The target is a UbiX-family flavin prenyltransferase from Archaea. Enzymes of this family make the prenylated flavin cofactor used by partner decarboxylases. The binder is a nanobody of 124 residues, and both chains are numbered sequentially from their first residue.

Target sequence: MNIVVGITGASGYRLAHEVVRGLGEHEVNVHLITTKPAETIAAIEGENPERTRELAYRHYREDELEACISSSTCPMDGMVIVPCSLKSLSAITHGYCNNLIIRCAENMLRMKKPLVVMPRETPLSAQALDNMAQLVRDGAIMLPPIIEYYTRPHTIEDLNHFFVGKVLDTFAIKHNYPKWRGIR

Starting nanobody: QVQLQESGGGLVQTGGSLRLSCKASGRTSSIYRMAWSRQAPGKQREFVASISLESGYTYYSGSVKGRFTVSRDNAKETVYLQMNDLKPEDSAVYYCAASRQEYNALASRYYDYWGRGTQVTVSS

Structure prediction before any mutation:
Amino acid sequence: MNIVVGITGASGYRLAHEVVRGLGEHEVNVHLITTKPAETIAAIEGENPERTRELAYRHYREDELEACISSSTCPMDGMVIVPCSLKSLSAITHGYCNNLIIRCAENMLRMKKPLVVMPRETPLSAQALDNMAQLVRDGAIMLPPIIEYYTRPHTIEDLNHFFVGKVLDTFAIKHNYPKWRGIR
Amino acid sequence: QVQLQESGGGLVQTGGSLRLSCKASGRTSSIYRMAWSRQAPGKQREFVASISLESGYTYYSGSVKGRFTVSRDNAKETVYLQMNDLKPEDSAVYYCAASRQEYNALASRYYDYWGRGTQVTVSS
Repeated sequence: MNIVVGITGASGYRLAHEVVRGLGEHEVNVHLITTKPAETIAAIEGENPERTRELAYRHYREDELEACISSSTCPMDGMVIVPCSLKSLSAITHGYCNNLIIRCAENMLRMKKPLVVMPRETPLSAQALDNMAQLVRDGAIMLPPIIEYYTRPHTIEDLNHFFVGKVLDTFAIKHNYPKWRGIR
Repeated sequence: QVQLQESGGGLVQTGGSLRLSCKASGRTSSIYRMAWSRQAPGKQREFVASISLESGYTYYSGSVKGRFTVSRDNAKETVYLQMNDLKPEDSAVYYCAASRQEYNALASRYYDYWGRGTQVTVSS
């Protein structure tokens, strides 16, 4: 299974790292693309992007438009954008393919392959909400990393692992990450 | 070509410890990362731990994190797996592996060279 992971310039680099790790641990070939703003966020948040790249099958620059994954004929099984900045959200919604992440996302939409978008912003503007609604109508899975307490998380890792599980569920991958099981 | 030779396997009681060794020989300058995987009867081979020979950075599977430690001695071209607090489910053939690549740290199927394995048996 080959999944593209795009990391863009919004808060939550550790969540992105844990998504890459979770996919890699479940035998997924991760095709990783990281924007320059995302690397700046990683540094601010005390994260090292090289630790994330080591987990990937292949790493690409955002300007590497000659890469196989920029073509709709390259056999990718889906894509996750984590975190998705509002800039990237808008670019995907309006087909403004100015980098490799947006190009790959457009390919997923037009080829009807799974596209998980994890926008991180609060509060949200009407324009951002309209863009999210339009992407869902276009077939994207909108998965904002809204915190949950039902699984009784004790650490940031616990919070992030809940969302790693949600991403794996989207690709029908069995896993043991925390999930809500309801009240007995 | 690179040859990998594991040693240190054996029988141990639950809660015990073992230390595995893997010595690399041949064209070892081409190796970038070394790893341990294991396979129990009737199960698929699973990743256990890896270490970059350049940076020393390590990765562990969730099932062994906190109990197992991978380390290296580049002068001896050897990596070690210290296994503490052993459980019956840790019983398996343990394989050493080496990769000519730094990436795919968790994907054992992309490792280029493999040892013959050493048996670890943890009794109740």

Every structure and every binding effect described here was computed, not measured.

The site on the target combines helical residues (R21, G24, E25, E50, R51, R53, E54, L55 and E157), strand residues (N29, R58 and H59) and loop residues (E27, V28, N48, A56 and Y57). It is rich in charge of both signs, with a few nonpolar and aromatic patches between.

In the starting model, the nanobody's R33, in CDR1, formed a salt bridge with target E54. From CDR2, Y57 stacked against R51, while Y59 hydrogen-bonded to E54 and to the backbone of R51. The framework residue Y60 added a backbone hydrogen bond to R21. In CDR3, N104 and A105 made backbone-to-backbone hydrogen bonds with the E54–A56 stretch, L106 covered L55, R109 paired with E27, and Y110 met N29 and Y57. This was the first working design.

## Mutant 1: N104G

N to G at position 104 ranked worse than the working design, which stayed as it was. The original N104, in CDR3, joined its backbone to those of target E54 and A56 and rested its side chain on Y57. With glycine, the model no longer placed this residue reliably. Glycine has no side chain to cover Y57 and is more flexible, which may account for the loss.

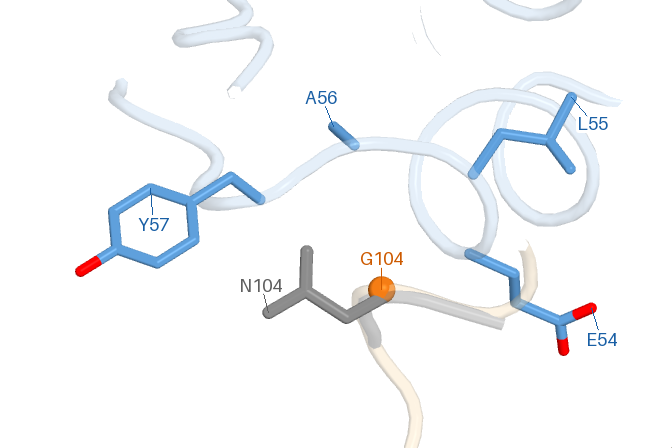
N104G, with the old side chain in gray, the new residue in orange and target residues E54, L55, A56 and Y57 in blue. Only one of the repeated predictions is pictured each time, with dashes for its possible hydrogen bonds; the text follows the consensus of the predictions, so the two can differ.

## Mutant 2: Y57F

Y to F at position 57 was predicted to bind far more tightly, and it became the new working design. Y57, in CDR2, had lain against target R51; F57 kept that contact and added one with E50. The only chemical difference is the lost hydroxyl, so this spot probably favors a ring without that polar group.

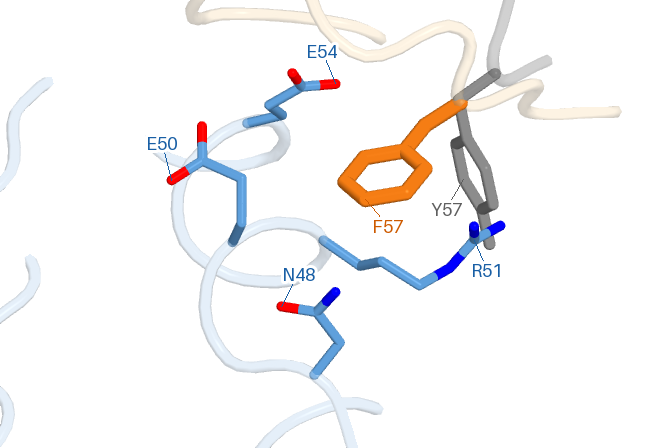
Y57F beside target residues N48, E50, R51 and E54.

## Mutant 3: D112K

D to K at position 112 ranked worse, so F57 was carried on without it. This residue lies late in CDR3 and had no lasting contact with the target as either aspartate or lysine. The one recorded change was nearby, where the binder's Y110 lost its packing against target N29. Reversing the charge may have disturbed the loop, but the contacts don't settle the matter.

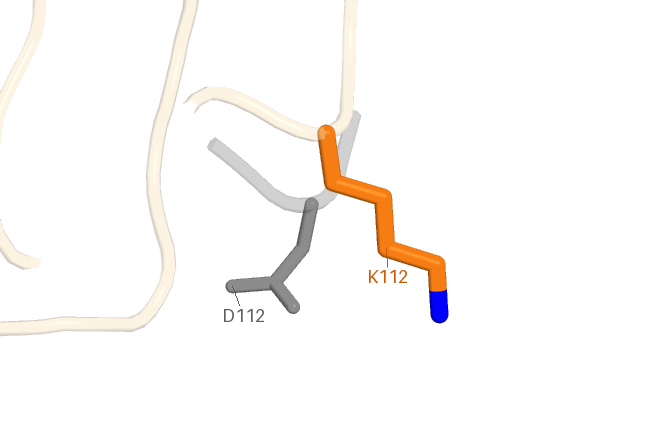
D112K, where no target residue is close enough to be drawn.

## Mutant 4: Y103P

Y to P at position 103 was expected to be a far weaker binder, and it was set aside. In the working design Y103, in CDR3, laid its ring against target R53. Proline had no dependable placement in the model. It offers no aromatic surface to cover the arginine, a likely part of the penalty.

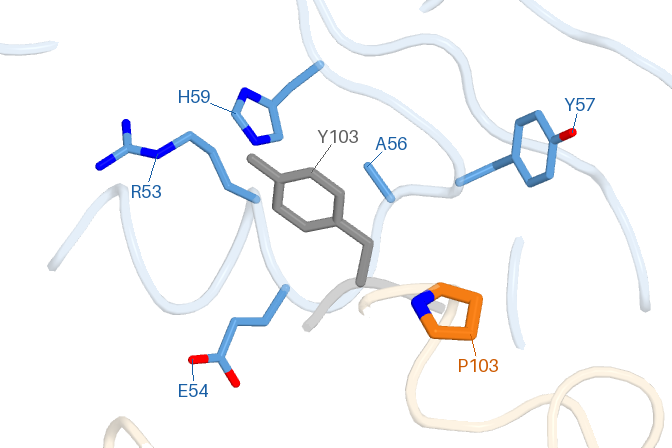
Y103P beside target residues R53, E54, A56, Y57 and H59.

## Mutant 5: R109S

R to S at position 109 ranked worse, and the working design was retained. R109, in CDR3, had formed a salt bridge with target E27, hydrogen-bonded to that residue's backbone and also reached N29. Serine still hydrogen-bonded to E27, through both its side chain and its own backbone, but lost the salt bridge and N29. A new hydrogen bond from the binder's N104 to the backbone of Y57 did not make up the difference. Serine is short and uncharged, which suits an acidic partner less well.

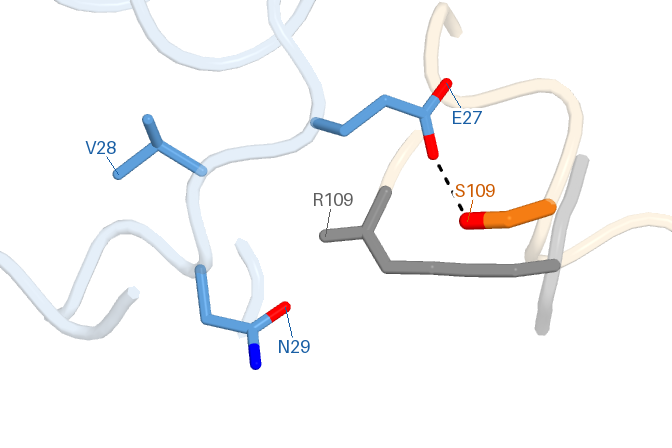
R109S beside target residues E27, V28 and N29.

## Mutant 6: F57W

F to W at position 57 was predicted to bind far more weakly, and F57 stayed. The larger ring touched more of the target, adding N48 and E54 to the E50 and R51 contacts that phenylalanine already had. More contact did not mean a better rank here. Tryptophan's extra bulk may be too much for this spot, though the contact list alone would not have suggested it.

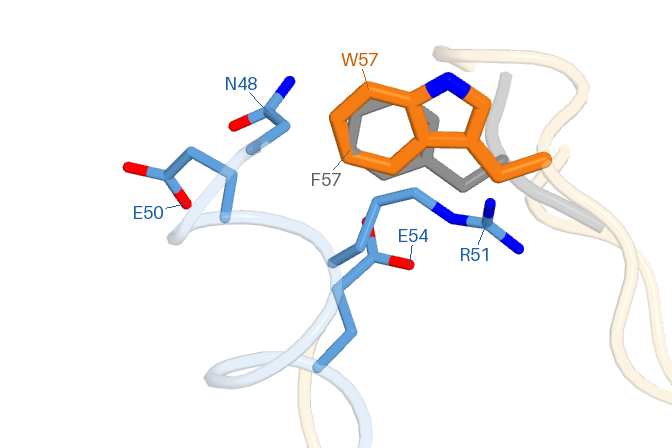
F57W beside target residues N48, E50, R51 and E54.

## Mutant 7: N104F

N to F at position 104 ranked far worse and was not kept. Asparagine had supplied the backbone hydrogen bonds with target E54 and A56 along with packing on Y57. Phenylalanine could not be positioned with any confidence. It is bulkier than asparagine and nonpolar, so it may simply not fit where the loop runs this close to the target.

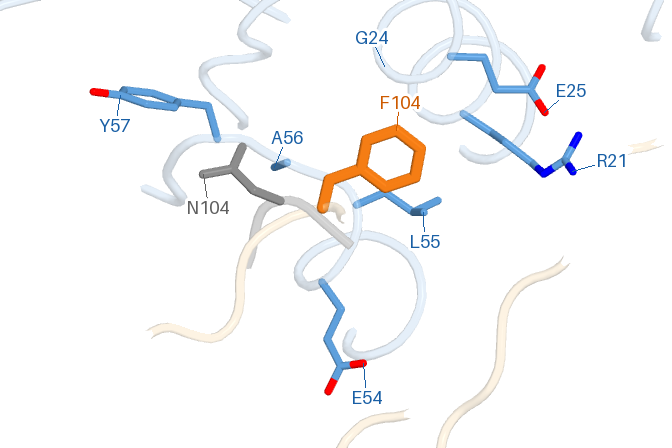
N104F laid onto the earlier design's pose, with target residues R21, G24, E25, E54, L55, A56 and Y57.

## Mutant 8: R109Y

R to Y at position 109 was expected to be a much weaker binder, leaving the working design unchanged. The arginine's salt bridge with target E27 and its hydrogen bond to N29 had no modelled replacement, because the tyrosine did not settle into a trustworthy position. Tyrosine can form hydrogen bonds but carries no positive charge to answer the glutamate, a plausible reason for the drop.

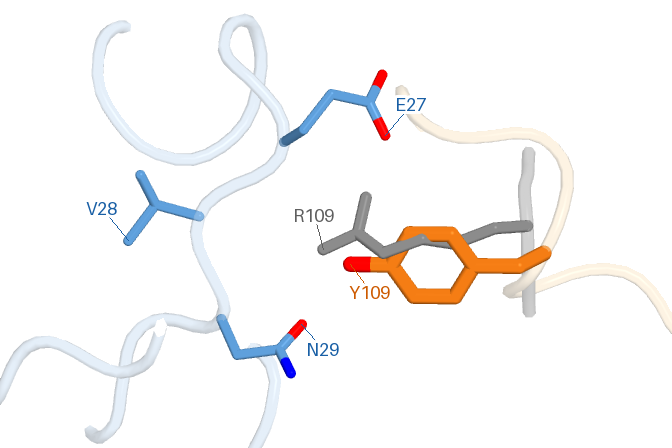
R109Y laid onto the earlier design's pose, with target residues E27, V28 and N29.

## Mutant 9: L53W

L to W at position 53 ranked better and joined F57 in the working design. This CDR2 residue had no lasting contact with the target before or after the mutation. The recorded gain was elsewhere: the binder's Y103 now packed against target Y57. Any benefit from the tryptophan would therefore have to be indirect, and the contacts don't show how it arose.

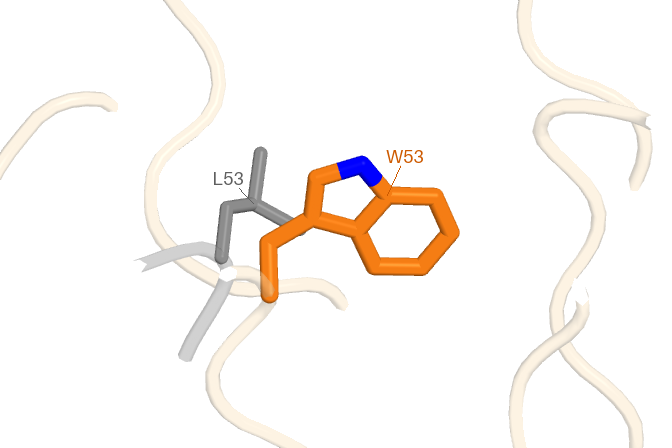
L53W, where no target residue is close enough to be drawn.

## Mutant 10: A105P

A to P at position 105 was predicted to bind far more weakly and was dropped. A105, in CDR3, had contributed a backbone-to-backbone hydrogen bond with target E54. The model gave no reliable position for the proline. Proline's backbone is more rigid than alanine's and has less capacity for hydrogen bonding, which probably hurts where the backbone itself makes the contact.

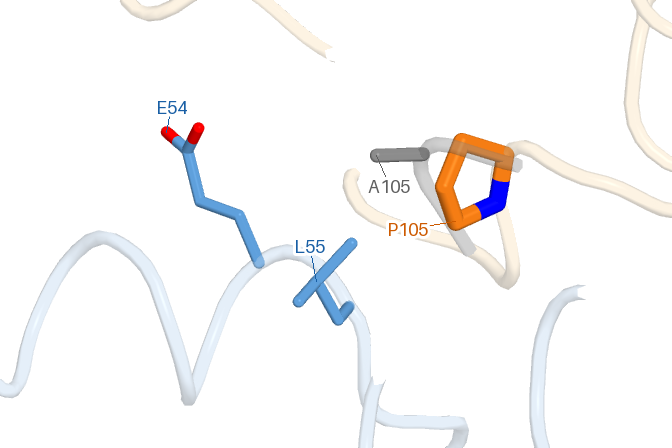
A105P laid onto the earlier design's pose, with target residues E54 and L55.

## Mutant 11: R109K

R to K at position 109 ranked worse, so arginine remained. Lysine kept the positive charge, yet only grazed target E27 and N29, where arginine had held both firmly. Charge alone thus seems insufficient here; arginine's larger polar head group can form more hydrogen bonds at once.

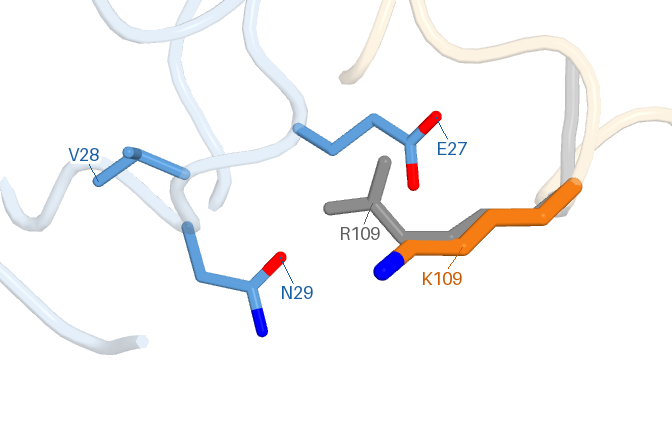
R109K beside target residues E27, V28 and N29.

## Mutant 12: F57Y

F to Y at position 57 restored the starting residue, now alongside W53, and was expected to be a far weaker binder. F57 was kept. Tyrosine held its contact with target R51 but lost the one with E50. Farther off, the binder's S52 lost a hydrogen bond to E54, and Y103 no longer packed on H59. The added hydroxyl again appears unwelcome, in agreement with the earlier swap in the opposite direction.

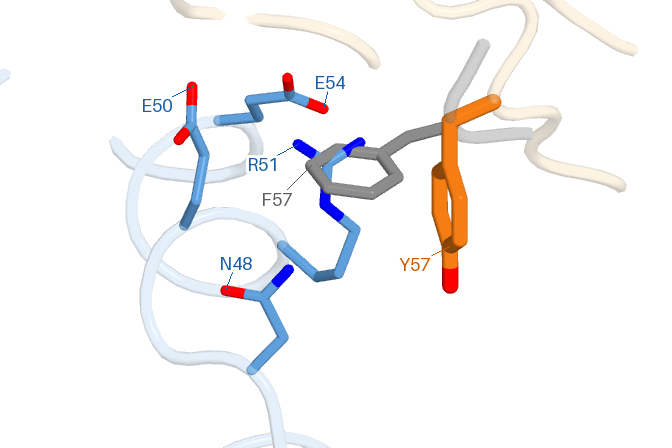
F57Y beside target residues N48, E50, R51 and E54.

## Mutant 13: S52I

S to I at position 52 ranked far worse and went no further. In the working design S52, in CDR2, hydrogen-bonded to target E54. Isoleucine had no well-defined placement. Its nonpolar side chain cannot form that hydrogen bond and is larger than serine's, so it is a poor match for a glutamate.

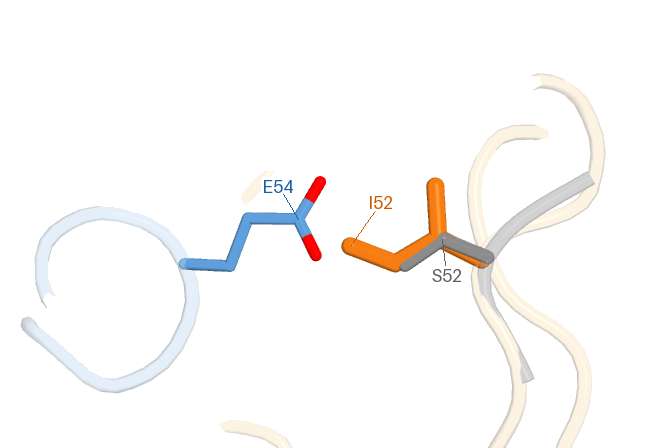
S52I laid onto the earlier design's pose, with target residue E54.

## Mutant 14: L106Y

L to Y at position 106 was predicted to bind much more weakly, and the leucine stayed. L106, in CDR3, had packed against target R21, E25 and L55. The tyrosine could not be placed with confidence. It is larger and more polar than leucine, and probably suits the nonpolar contact with L55 less well.

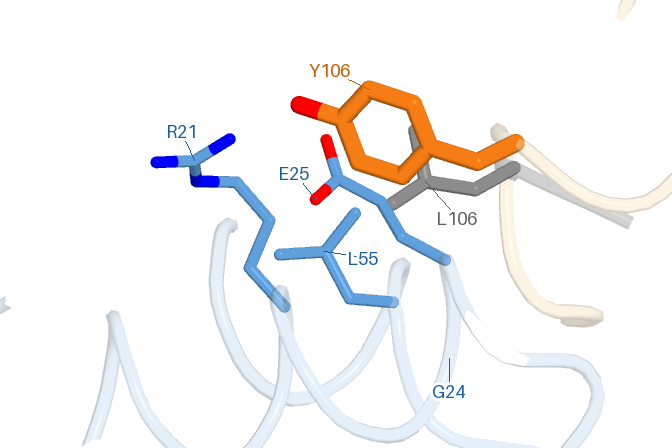
L106Y beside target residues R21, G24, E25 and L55.

## Mutant 15: Y103D

Y to D at position 103 ranked far worse, leaving the working design as it stood. By this stage Y103 covered a broad patch of the target: R53, A56, Y57, R58 and H59. Aspartate found no dependable position there. Its negative charge might have been expected to suit the arginines, but it lacks the broad aromatic surface, as proline did at this position.

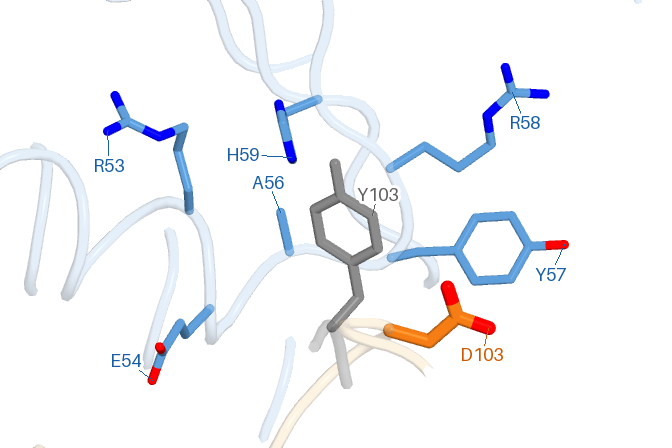
Y103D beside target residues R53, E54, A56, Y57, R58 and H59.

## Mutant 16: E102K

E to K at position 102 was predicted to bind more tightly, and it was added to F57 and W53 in the working design. E102, in CDR3, had made only marginal contact with target E54, a residue of like charge. K102 instead formed a salt bridge with E50, while the binder's Y32 and Y59 both gained packing on E54. A positive charge plausibly fits this acidic part of the site better than a negative one.

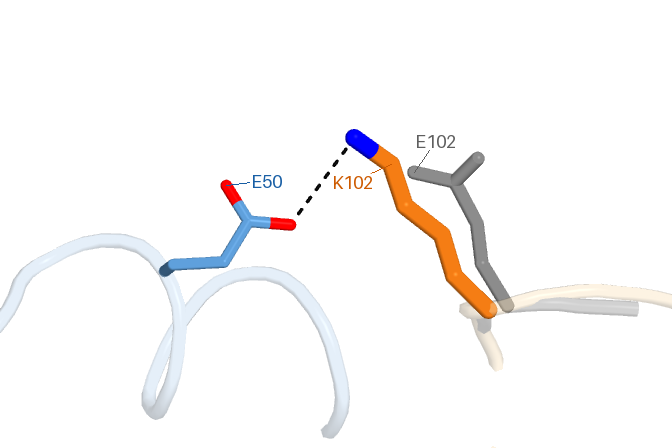
E102K beside target residue E50.

## Mutant 17: N104G

N to G at position 104, now tried on the updated working design, ranked far worse, and N104 was retained. This time glycine was placed well enough to show its backbone hydrogen bonds with target E54 and A56 intact, but the packing on Y57 was gone. L106 gained contacts with R21 and G24, while Y103 lost A56 and R58, and R109 lost its hydrogen bond to the backbone of E27. Keeping the backbone bonds was evidently not enough, and the missing side chain probably matters.

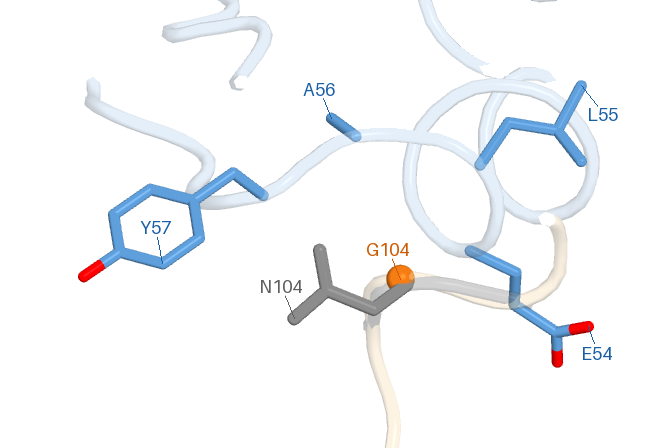
N104G in the updated design, beside target residues E54, L55, A56 and Y57.

## Mutant 18: A105P

A to P at position 105, also repeated on the updated design, was expected to be a far weaker binder and was not adopted. Proline packed on target L55 but lost the backbone hydrogen bond with E54. S55, F57 and L106 gained contacts with the target, whereas Y32 lost its hydrogen bond and packing on E54, and Y59 lost its packing there. The result again fits proline's limited backbone hydrogen bonding.

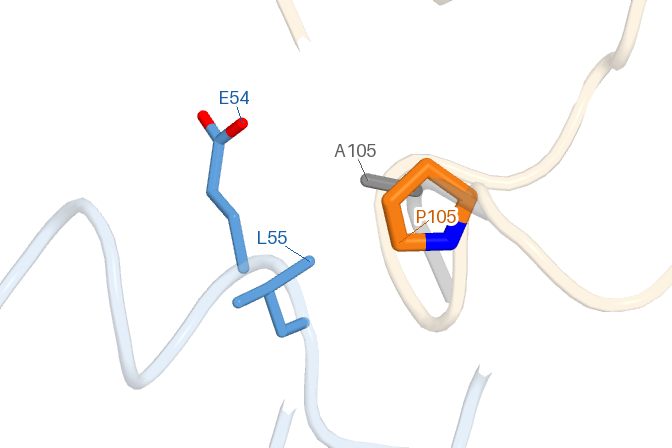
A105P in the updated design, beside target residues E54 and L55.

## The final design

The best design carried three mutations, Y57F, L53W and E102K, and ranked far better than the start.

Final nanobody: QVQLQESGGGLVQTGGSLRLSCKASGRTSSIYRMAWSRQAPGKQREFVASISWESGFTYYSGSVKGRFTVSRDNAKETVYLQMNDLKPEDSAVYYCAASRQKYNALASRYYDYWGRGTQVTVSS

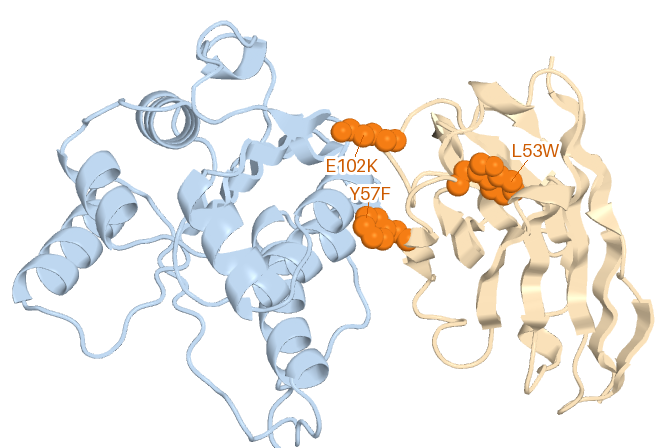
The whole final complex, with the target in pale blue, the binder in pale orange and the side chains that differ from the start as orange spheres.

## What this target wants from a binder

The predictions favor a binder that answers the target's acidic residues with positive charge and hydrogen bonds. R109 was the best residue tried opposite E27 and N29; serine, lysine and tyrosine all ranked lower, so neither hydrogen bonding nor charge alone sufficed. K102 suited E50 better than glutamate did. Around E54, the final model gathered R33, Y32, Y59 and S52, of which only S52 was tested, and isoleucine fared badly there.

Position 57 wants an aromatic ring of phenylalanine's size against E50 and R51. Tyrosine ranked far lower in two backgrounds, and tryptophan did too despite touching more. Position 103 wants tyrosine's broad ring over R53 to H59, not proline or aspartate. Position 106 favors leucine over tyrosine against L55.

The backbone of N104 and A105 lines up with E54 and A56, and this stretch tolerated little. Avoid glycine or phenylalanine at 104 and proline at 105. Away from direct contact, tryptophan at 53 was favored and lysine at 112 was not, for reasons the contacts leave open. Extra contacts alone are a poor guide on this surface, and whether any of these designs truly binds remains unknown.